Interviewer: How does a small helical protein grip a surface that mixes water-shunning aromatic rings with charged and polar groups? Our target is an avidin family protein from Alphaproteobacteria, and the binder is a 94-residue minibinder.

Target: MSLIAAILVLAQAGHPVTAGSAWENQSGSVLHIDEVRENGHFHGRYVNNAEGYPCSGVEYRVVGDVFDPLIQFSVVWRSEEETCHSVTGWTGQIEGGRLVTEWRLVRWRDGTVSDFTGESVFERRADGHAE

Starting binder: GPGSPEYQEYKAKFIAAAAELEKAASEEFKDNADAMAFLLGRIDQAFDAIDEGDKEKLEELYDFFEDYLKEKLPAYSGESDRFLSLLKELIELA

Folding the sequences together gives this model.
């Protein structure tokens, strides 16, 4: 392997969004990474574990992409347990043990679309946190 | 019930109050998209129950919102109180 190829491999291997990793935001919501393909596609689960939240433990499917150091992922807020007719997309970057993102939620109700935006910082959870 | 002009007048006021509450919630939940989605889903359930005249569901949702908004949106008591007051009127008219 040439020196140039070795440098590129090391740079690509440096990002922490790996299968089995989990990422928690300030409100207790957790992004679980279940599978990451070689091309950067990933899927996983989004779970709200905030204390006092009536839907704690409700799981939503996530799909996304890593293009190191960039990341995007999305949730359709549909589940058997709790559904909102809305979707959210996050875009942002990987900063070591953090995902620094902005999000946009759009919601459908009775012929009307409304939208909301915000920011989320997800911190990589230490291995061994049970869910 | 839902066929009453008075009920529909309060529903119109409730729509406006819900929009103001949603705006307030979007500020409080800037860092938590799933909390925003959750609240919007529960507000949608309230609209469904309003349209159906489902008094029992509305009473259940009122109790939920009273506790939830006090805990999660304490800085927005004006918006929360208007929302709850109008929901209560719709319950009485349902």
């Amino acid at each position: 392997m040439s020196l140039i190829a070795a440098i590129l491999v090391l740079a690509q291997a440096g990002h922490p969004v790996t299968a089995g990793s989990a990422w928690e935001n300030q409100s207790g919501s957790v992004l679980h990474i279940d599978e990451v393909r070689e091309n950067g596609h990933f899927h996983g689960r989004y779970v709200n574990n905030a204390e006092g939240y009536p839907c704690s433990g409700v799981e939503y499917r996530v799909v996304g992409d890593v293009f190191d150091p960039l990341i995007q992922f999305s949730v359709v807020w549909r589940s058997e347990e709790e559904t909102c007719h809305s979707v959210t997309g996050w875009t942002g970057q990987i900063e070591g043990g953090r995902l620094v993102t902005e999000w946009r939620l759009v919601r459908w109700r009775d012929g009307t679309v409304s939208d909301f935006t915000g920011e989320s910082v997800f911190e990589r959870r230490a291995d061994g946190h049970a869910e | 019930g839902p066929g009453s002009p008075e009920y529909q007048e309060y529903k119109a006021k409730f729509i406006a109050a819900a929009a103001e509450l949603e705006k307030a919630a979007s500020e409080e939940f800037k860092d938590n998209a799933d909390a925003m989605a959750f609240l919007l889903g529960r507000i949608d359930q309230a609209f469904d129950a309003i349209d159906e005249g489902d008094k029992e569901k509305l009473e259940e949702l009122y109790d939920f919102f009273e506790d939830y908004l006090k805990e999660k949106l304490p800085a927005y008591s004006g918006e929360s109180d208007r929302f709850l007051s109008l929901l209560k009127e719709l319950i009485e008219l349902a």

Designer: It has to cover the rings while giving any buried polar group a partner. Every structure and binding outcome here is computed, and none is measured.

Interviewer: Which way does binding move with the binder changes S26→W + A35→F + F38→R + D44→V?

Designer: Sharply downward, in the prediction. The binder's W26 and F35 reach target T117 and S27. But R38 keeps only Y53 of the target patch that F38 covers, and V44 cannot form the old salt bridge to target R107. That lost charge pair may matter, though no change is isolated.

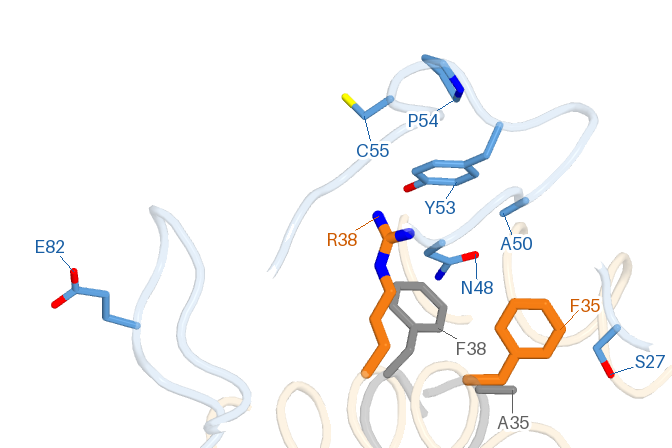
F38→R and A35→F near target S27, Y53, P54 and E82, with old side chains gray, new ones orange and target residues blue. Throughout, dashed lines are the polar contacts of just the one model drawn; the text counts only contacts that most of the models share.

Interviewer: Does L40→V + R42→K raise binding?

Designer: It doesn't; predicted binding falls. On the binder's second helix, V40 still lies against target R107 and F116, and adds C84. K42 keeps arginine's charge but loses its salt bridge to target E82, perhaps because lysine is shorter and offers fewer hydrogen-bonding geometries.

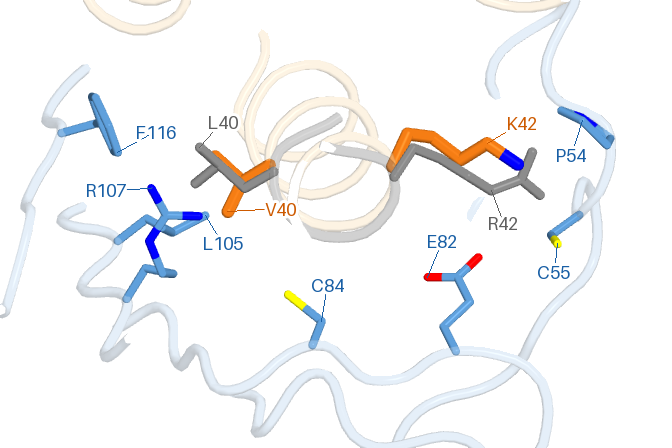
L40→V and R42→K with target E82, C84, R107 and F116.

Interviewer: Is E22→Q + Y68→A expected to increase affinity?

Designer: No, a decrease is expected. In the first helix, neutral Q22 reduces a salt bridge with target R107 to a hydrogen bond. In the third, A68 gives up the tyrosine's contact with target Y53. Either loss could be responsible.

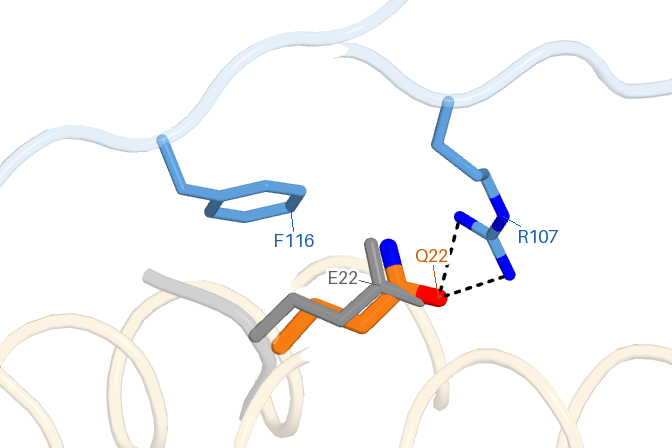
E22→Q beside target R107 and F116.

Interviewer: Does S26→M + D31→S + D44→F + Y68→W make it bind better?

Designer: No, it is predicted to bind far worse, with no reliable placement on the target. I can't describe new contacts, but phenylalanine at binder position 44 removes the acid that pairs with target R107, a plausible cost.

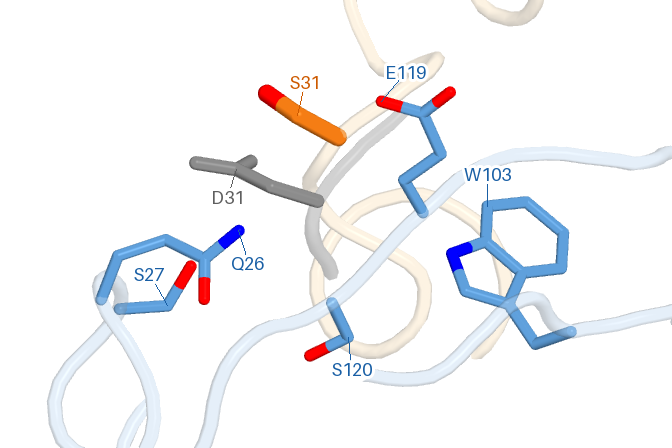
D31→S near target Q26, S27, W103 and E119.

Interviewer: Would you say F38→G + G41→S pushes affinity up or down?

Designer: Up, by the prediction, so this becomes the working design. G38 gives up the ring's packing against target Y53, P54, C55 and E82. A helical turn along, the binder's S41 hydrogen-bonds to target E82 and the T83 backbone and rests against C84, while binder R42 gains contact with target P54. Removing bulk may let the helix settle where serine's hydroxyl finds partners, but the credit belongs to the pair.

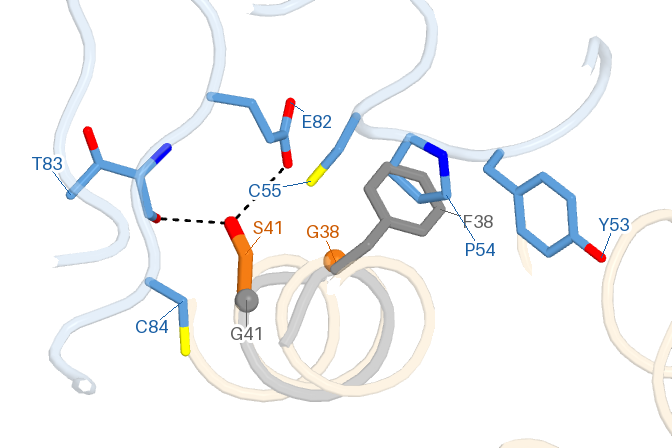
F38→G and G41→S with target Y53, P54, E82, T83 and C84.

Interviewer: Does E22→D + L40→M + R42→Y + D44→S weaken the interaction?

Designer: Yes, the modelled interaction is much weaker. The binder's D22 still pairs with target R107 and R109, but S44 loses its bridges to both, and Y42 loses the one to target E82. M40 keeps R107 while leaving target C84, L105 and F116. Charge pairing and hydrophobic cover suffer together.

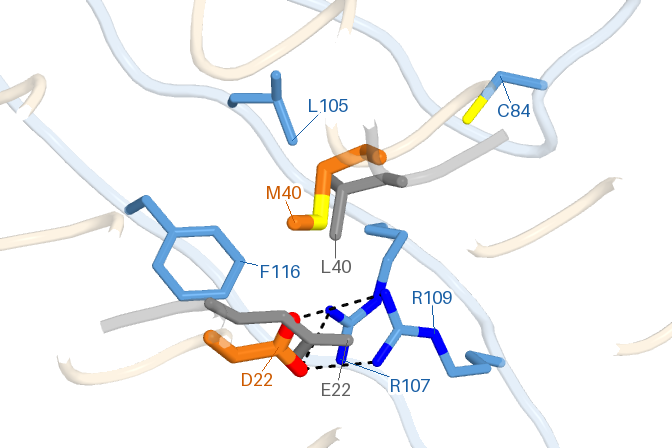
L40→M and E22→D among target L105, R107, R109 and F116.

Interviewer: Which way does binding go with N32→D + A33→P + D34→A + E66→K?

Designer: Upward: predicted binding improves, and all four changes join the working design. The binder's loop residue D32 hydrogen-bonds to target S29 and Y46. A34 gives up aspartate's bonds to target S29 and N48 but stays against W77, so the acid effectively moves along the chain. P33 extends alanine's contact with target W90 and W103 to W77 and T88. Proline suits the start of a helix, and its ring offers nonpolar surface to tryptophans. K66 has no persistent target partner. I can't divide the credit.

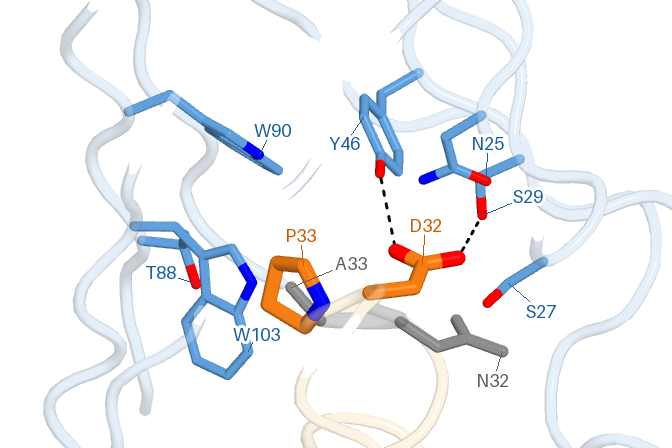
N32→D and A33→P with target S29, Y46, T88, W90 and W103.

Interviewer: Does F47→D + K72→I raise binding?

Designer: It doesn't; it lowers predicted binding, although the binder's D47 gains a salt bridge to target R109. That replaces phenylalanine's packing on the same arginine, while I72 loses lysine's contact with target Y53. An exposed charge pair competes with water and may not repay those losses.

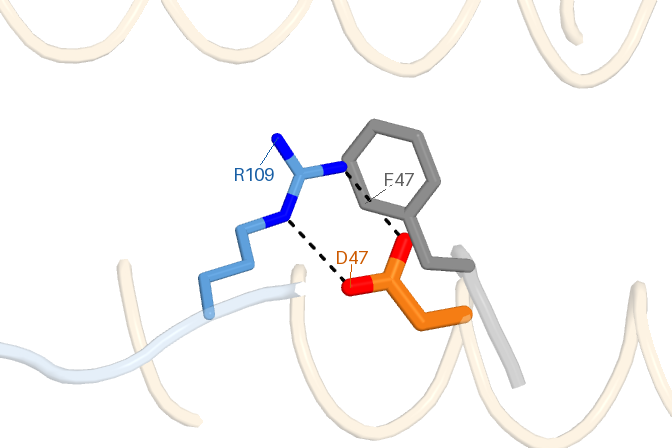
F47→D beside target R109.

Interviewer: Should we expect higher affinity from P33→F + A37→W + G38→M + S41→R?

Designer: No, lower affinity is expected. The binder's F33 and W37 touch more of the target, including N48 and L105, and M38 reaches A50. R41 pairs with target E82 but loses serine's bond to the T83 backbone. Backbone bonds from binder K30 and D31 to target W103 and S120 also disappear, suggesting that the bulk displaces the loop.

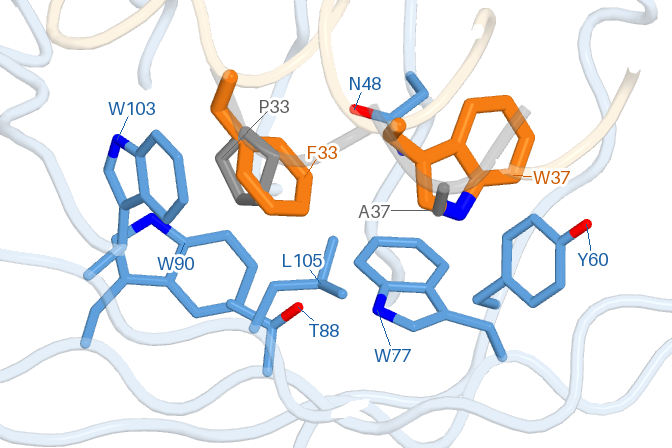
P33→F and A37→W among target N48, W77, W90, W103 and L105.

Interviewer: Is binding any better with F29→R + D32→F + L39→V + L40→R?

Designer: No, predicted binding is much worse, and the binder has no convincing docked position. F32 cannot make aspartate's hydrogen bonds to target S29 and Y46, and R40 puts a positive charge where leucine meets target R107 and F116. Both are plausible causes.

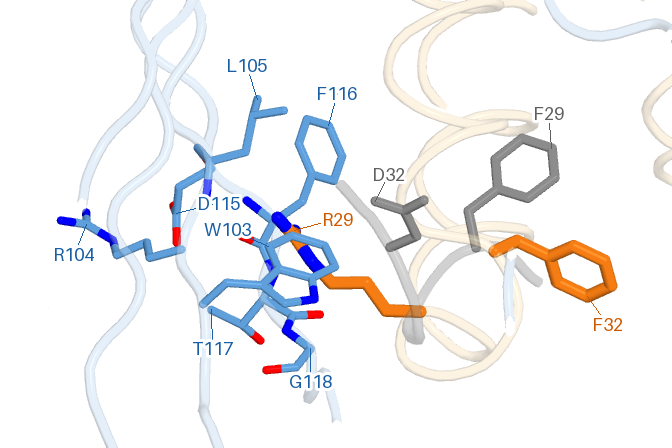
D32→F and F29→R, overlaid on the working design's pose, near target W103, L105 and F116.

Interviewer: What's your view of G38→N + L40→F + F47→L + K72→R, up or down?

Designer: Down, and steeply, in the model. The binder's F40 adds contact with target L105 and a backbone bond to R107, and L47 stays on R109. N38 only grazes the target, and R72 leaves target Y53. Binder E22, A35 and R42 also lose packing, which may reflect a shifted fit, but the contacts don't explain so large a fall.

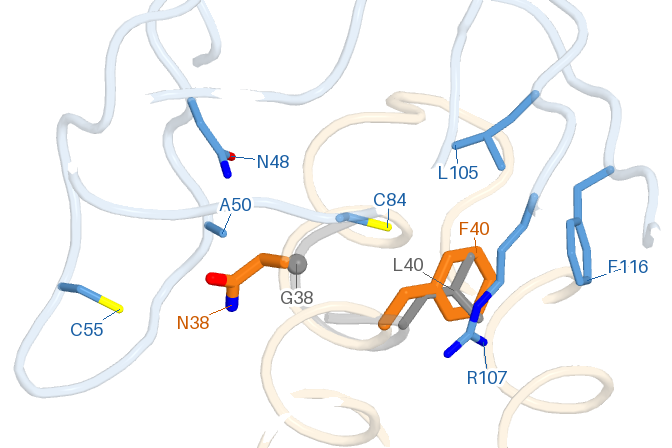
L40→F and G38→N near target N48, C55, L105, R107 and F116.

Interviewer: Does E22→F + A34→Y + R42→Q + I43→P loosen the interaction?

Designer: Yes, it is predicted to be far weaker, with no trustworthy arrangement of the complex. The mutant removes the binder charges that pair with target R107 and E82 at positions 22 and 42. Tyrosine may also crowd target W77, and a mid-helix proline, lacking a backbone NH, could kink the binder.

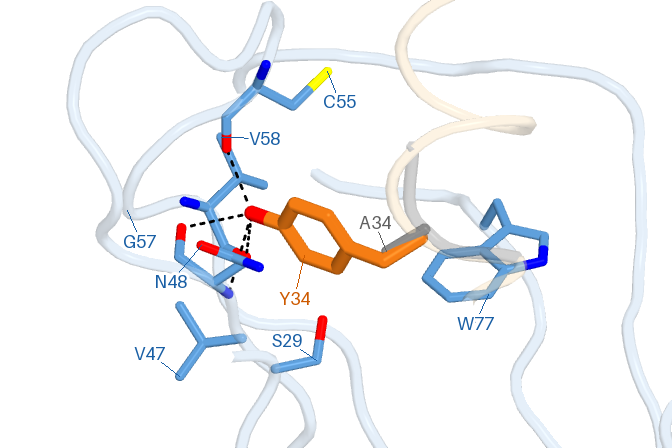
A34→Y near target S29, N48 and W77.

Interviewer: Where does binding go with F29→L + A35→G + F47→L + Y68→L?

Designer: Predicted binding stays about level, and the working design stands. The binder's G35 largely releases target Y53, but L29 and L68 now touch it, the latter in place of tyrosine's contact with P54. L47 still covers target R109. Leucine seems able to replace these rings, although gains and losses could be cancelling.

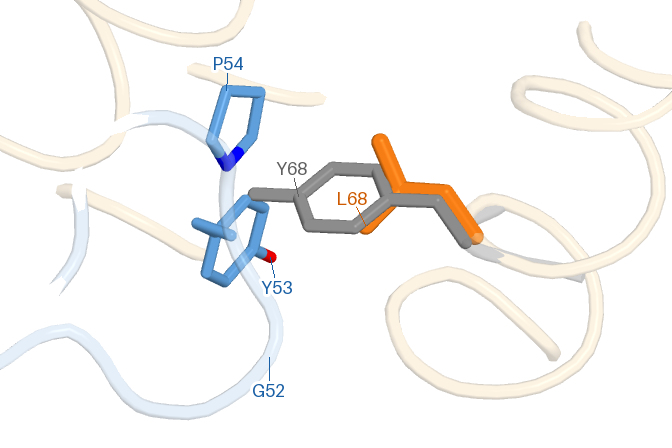
Y68→L beside target G52, Y53 and P54.

Interviewer: Does E22→F + F64→G raise binding?

Designer: It doesn't; predicted binding drops greatly. The binder's F22 lies against target R107 and F116 but forfeits the salt bridge. G64 loses contact with target P54, and swapping a large hydrophobic residue for glycine may also destabilize the third helix.

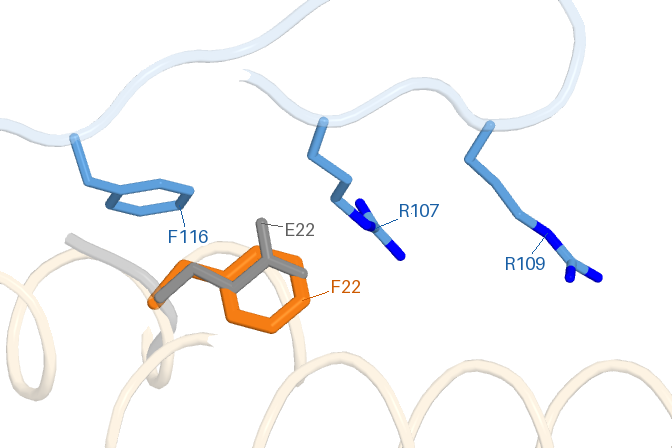
E22→F with target R107, R109 and F116.

Interviewer: Is an affinity gain expected from D32→K + A34→G?

Designer: No, a large decrease is expected. The binder's K32 touches target S27 but loses the hydrogen bonds to S29 and Y46, whose hydroxyls suit a short carboxylate. G34 gains a backbone bond to target N48 but leaves W77, and binder P33 loses W77 and T88. The start of the helix appears to come unseated.

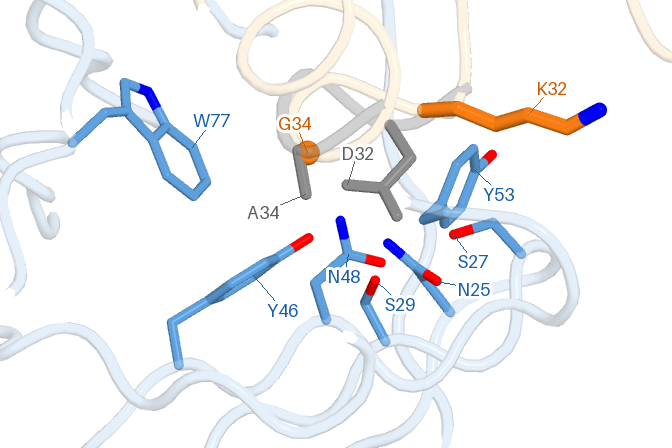
D32→K and A34→G with target S27, S29, Y46, N48 and W77.

Interviewer: Does D31→N + L40→I + R42→F + F47→N make it bind better?

Designer: No, it is predicted to bind worse. The binder's N31 adds a hydrogen bond to target Q26, and N47 still touches R109. But I40 loses target C84, and F42, though lying on P54 and C55, cannot pair with E82. Losing that bridge is again a reasonable suspect.

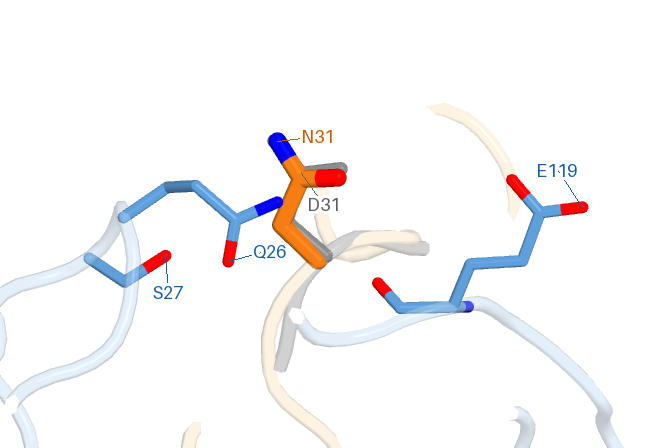
D31→N near target Q26, S27 and E119.

Interviewer: Which design comes out best overall?

Designer: The one carrying N32→D + A33→P + D34→A + F38→G + G41→S + E66→K. It is predicted to bind far better than the start, with a confidently modelled interface.

Its sequence: GPGSPEYQEYKAKFIAAAAELEKAASEEFKDDPAAMAGLLSRIDQAFDAIDEGDKEKLEELYDFFKDYLKEKLPAYSGESDRFLSLLKELIELA

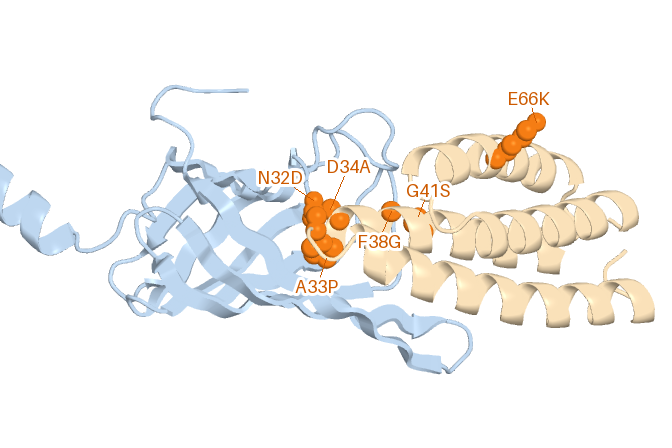
The whole final complex, with the target pale blue, the binder pale orange and side chains that differ from the start as orange spheres.

Interviewer: So what does this target want from a binder?

Designer: Since the changes come in groups, each preference is an inference. The predictions favor an aspartate at binder position 32 for target S29 and Y46, then a compact proline and alanine at 33 and 34 against the target's tryptophans. They favor glycine at 38 together with serine at 41, which bonds to target E82 and T83. Binder M36 and L40 supply nonpolar cover around target F116, while acids at 22 and 44 meet the target's arginines and R42 meets its E82. At binder positions 29, 47 and 68, leucine appears tolerable in place of a ring.

The predictions disfavor removing those charge pairs, putting lysine or phenylalanine at 32, or proline in mid-helix. They also disfavor crowding positions 33 to 41 with large side chains, even when that adds contact.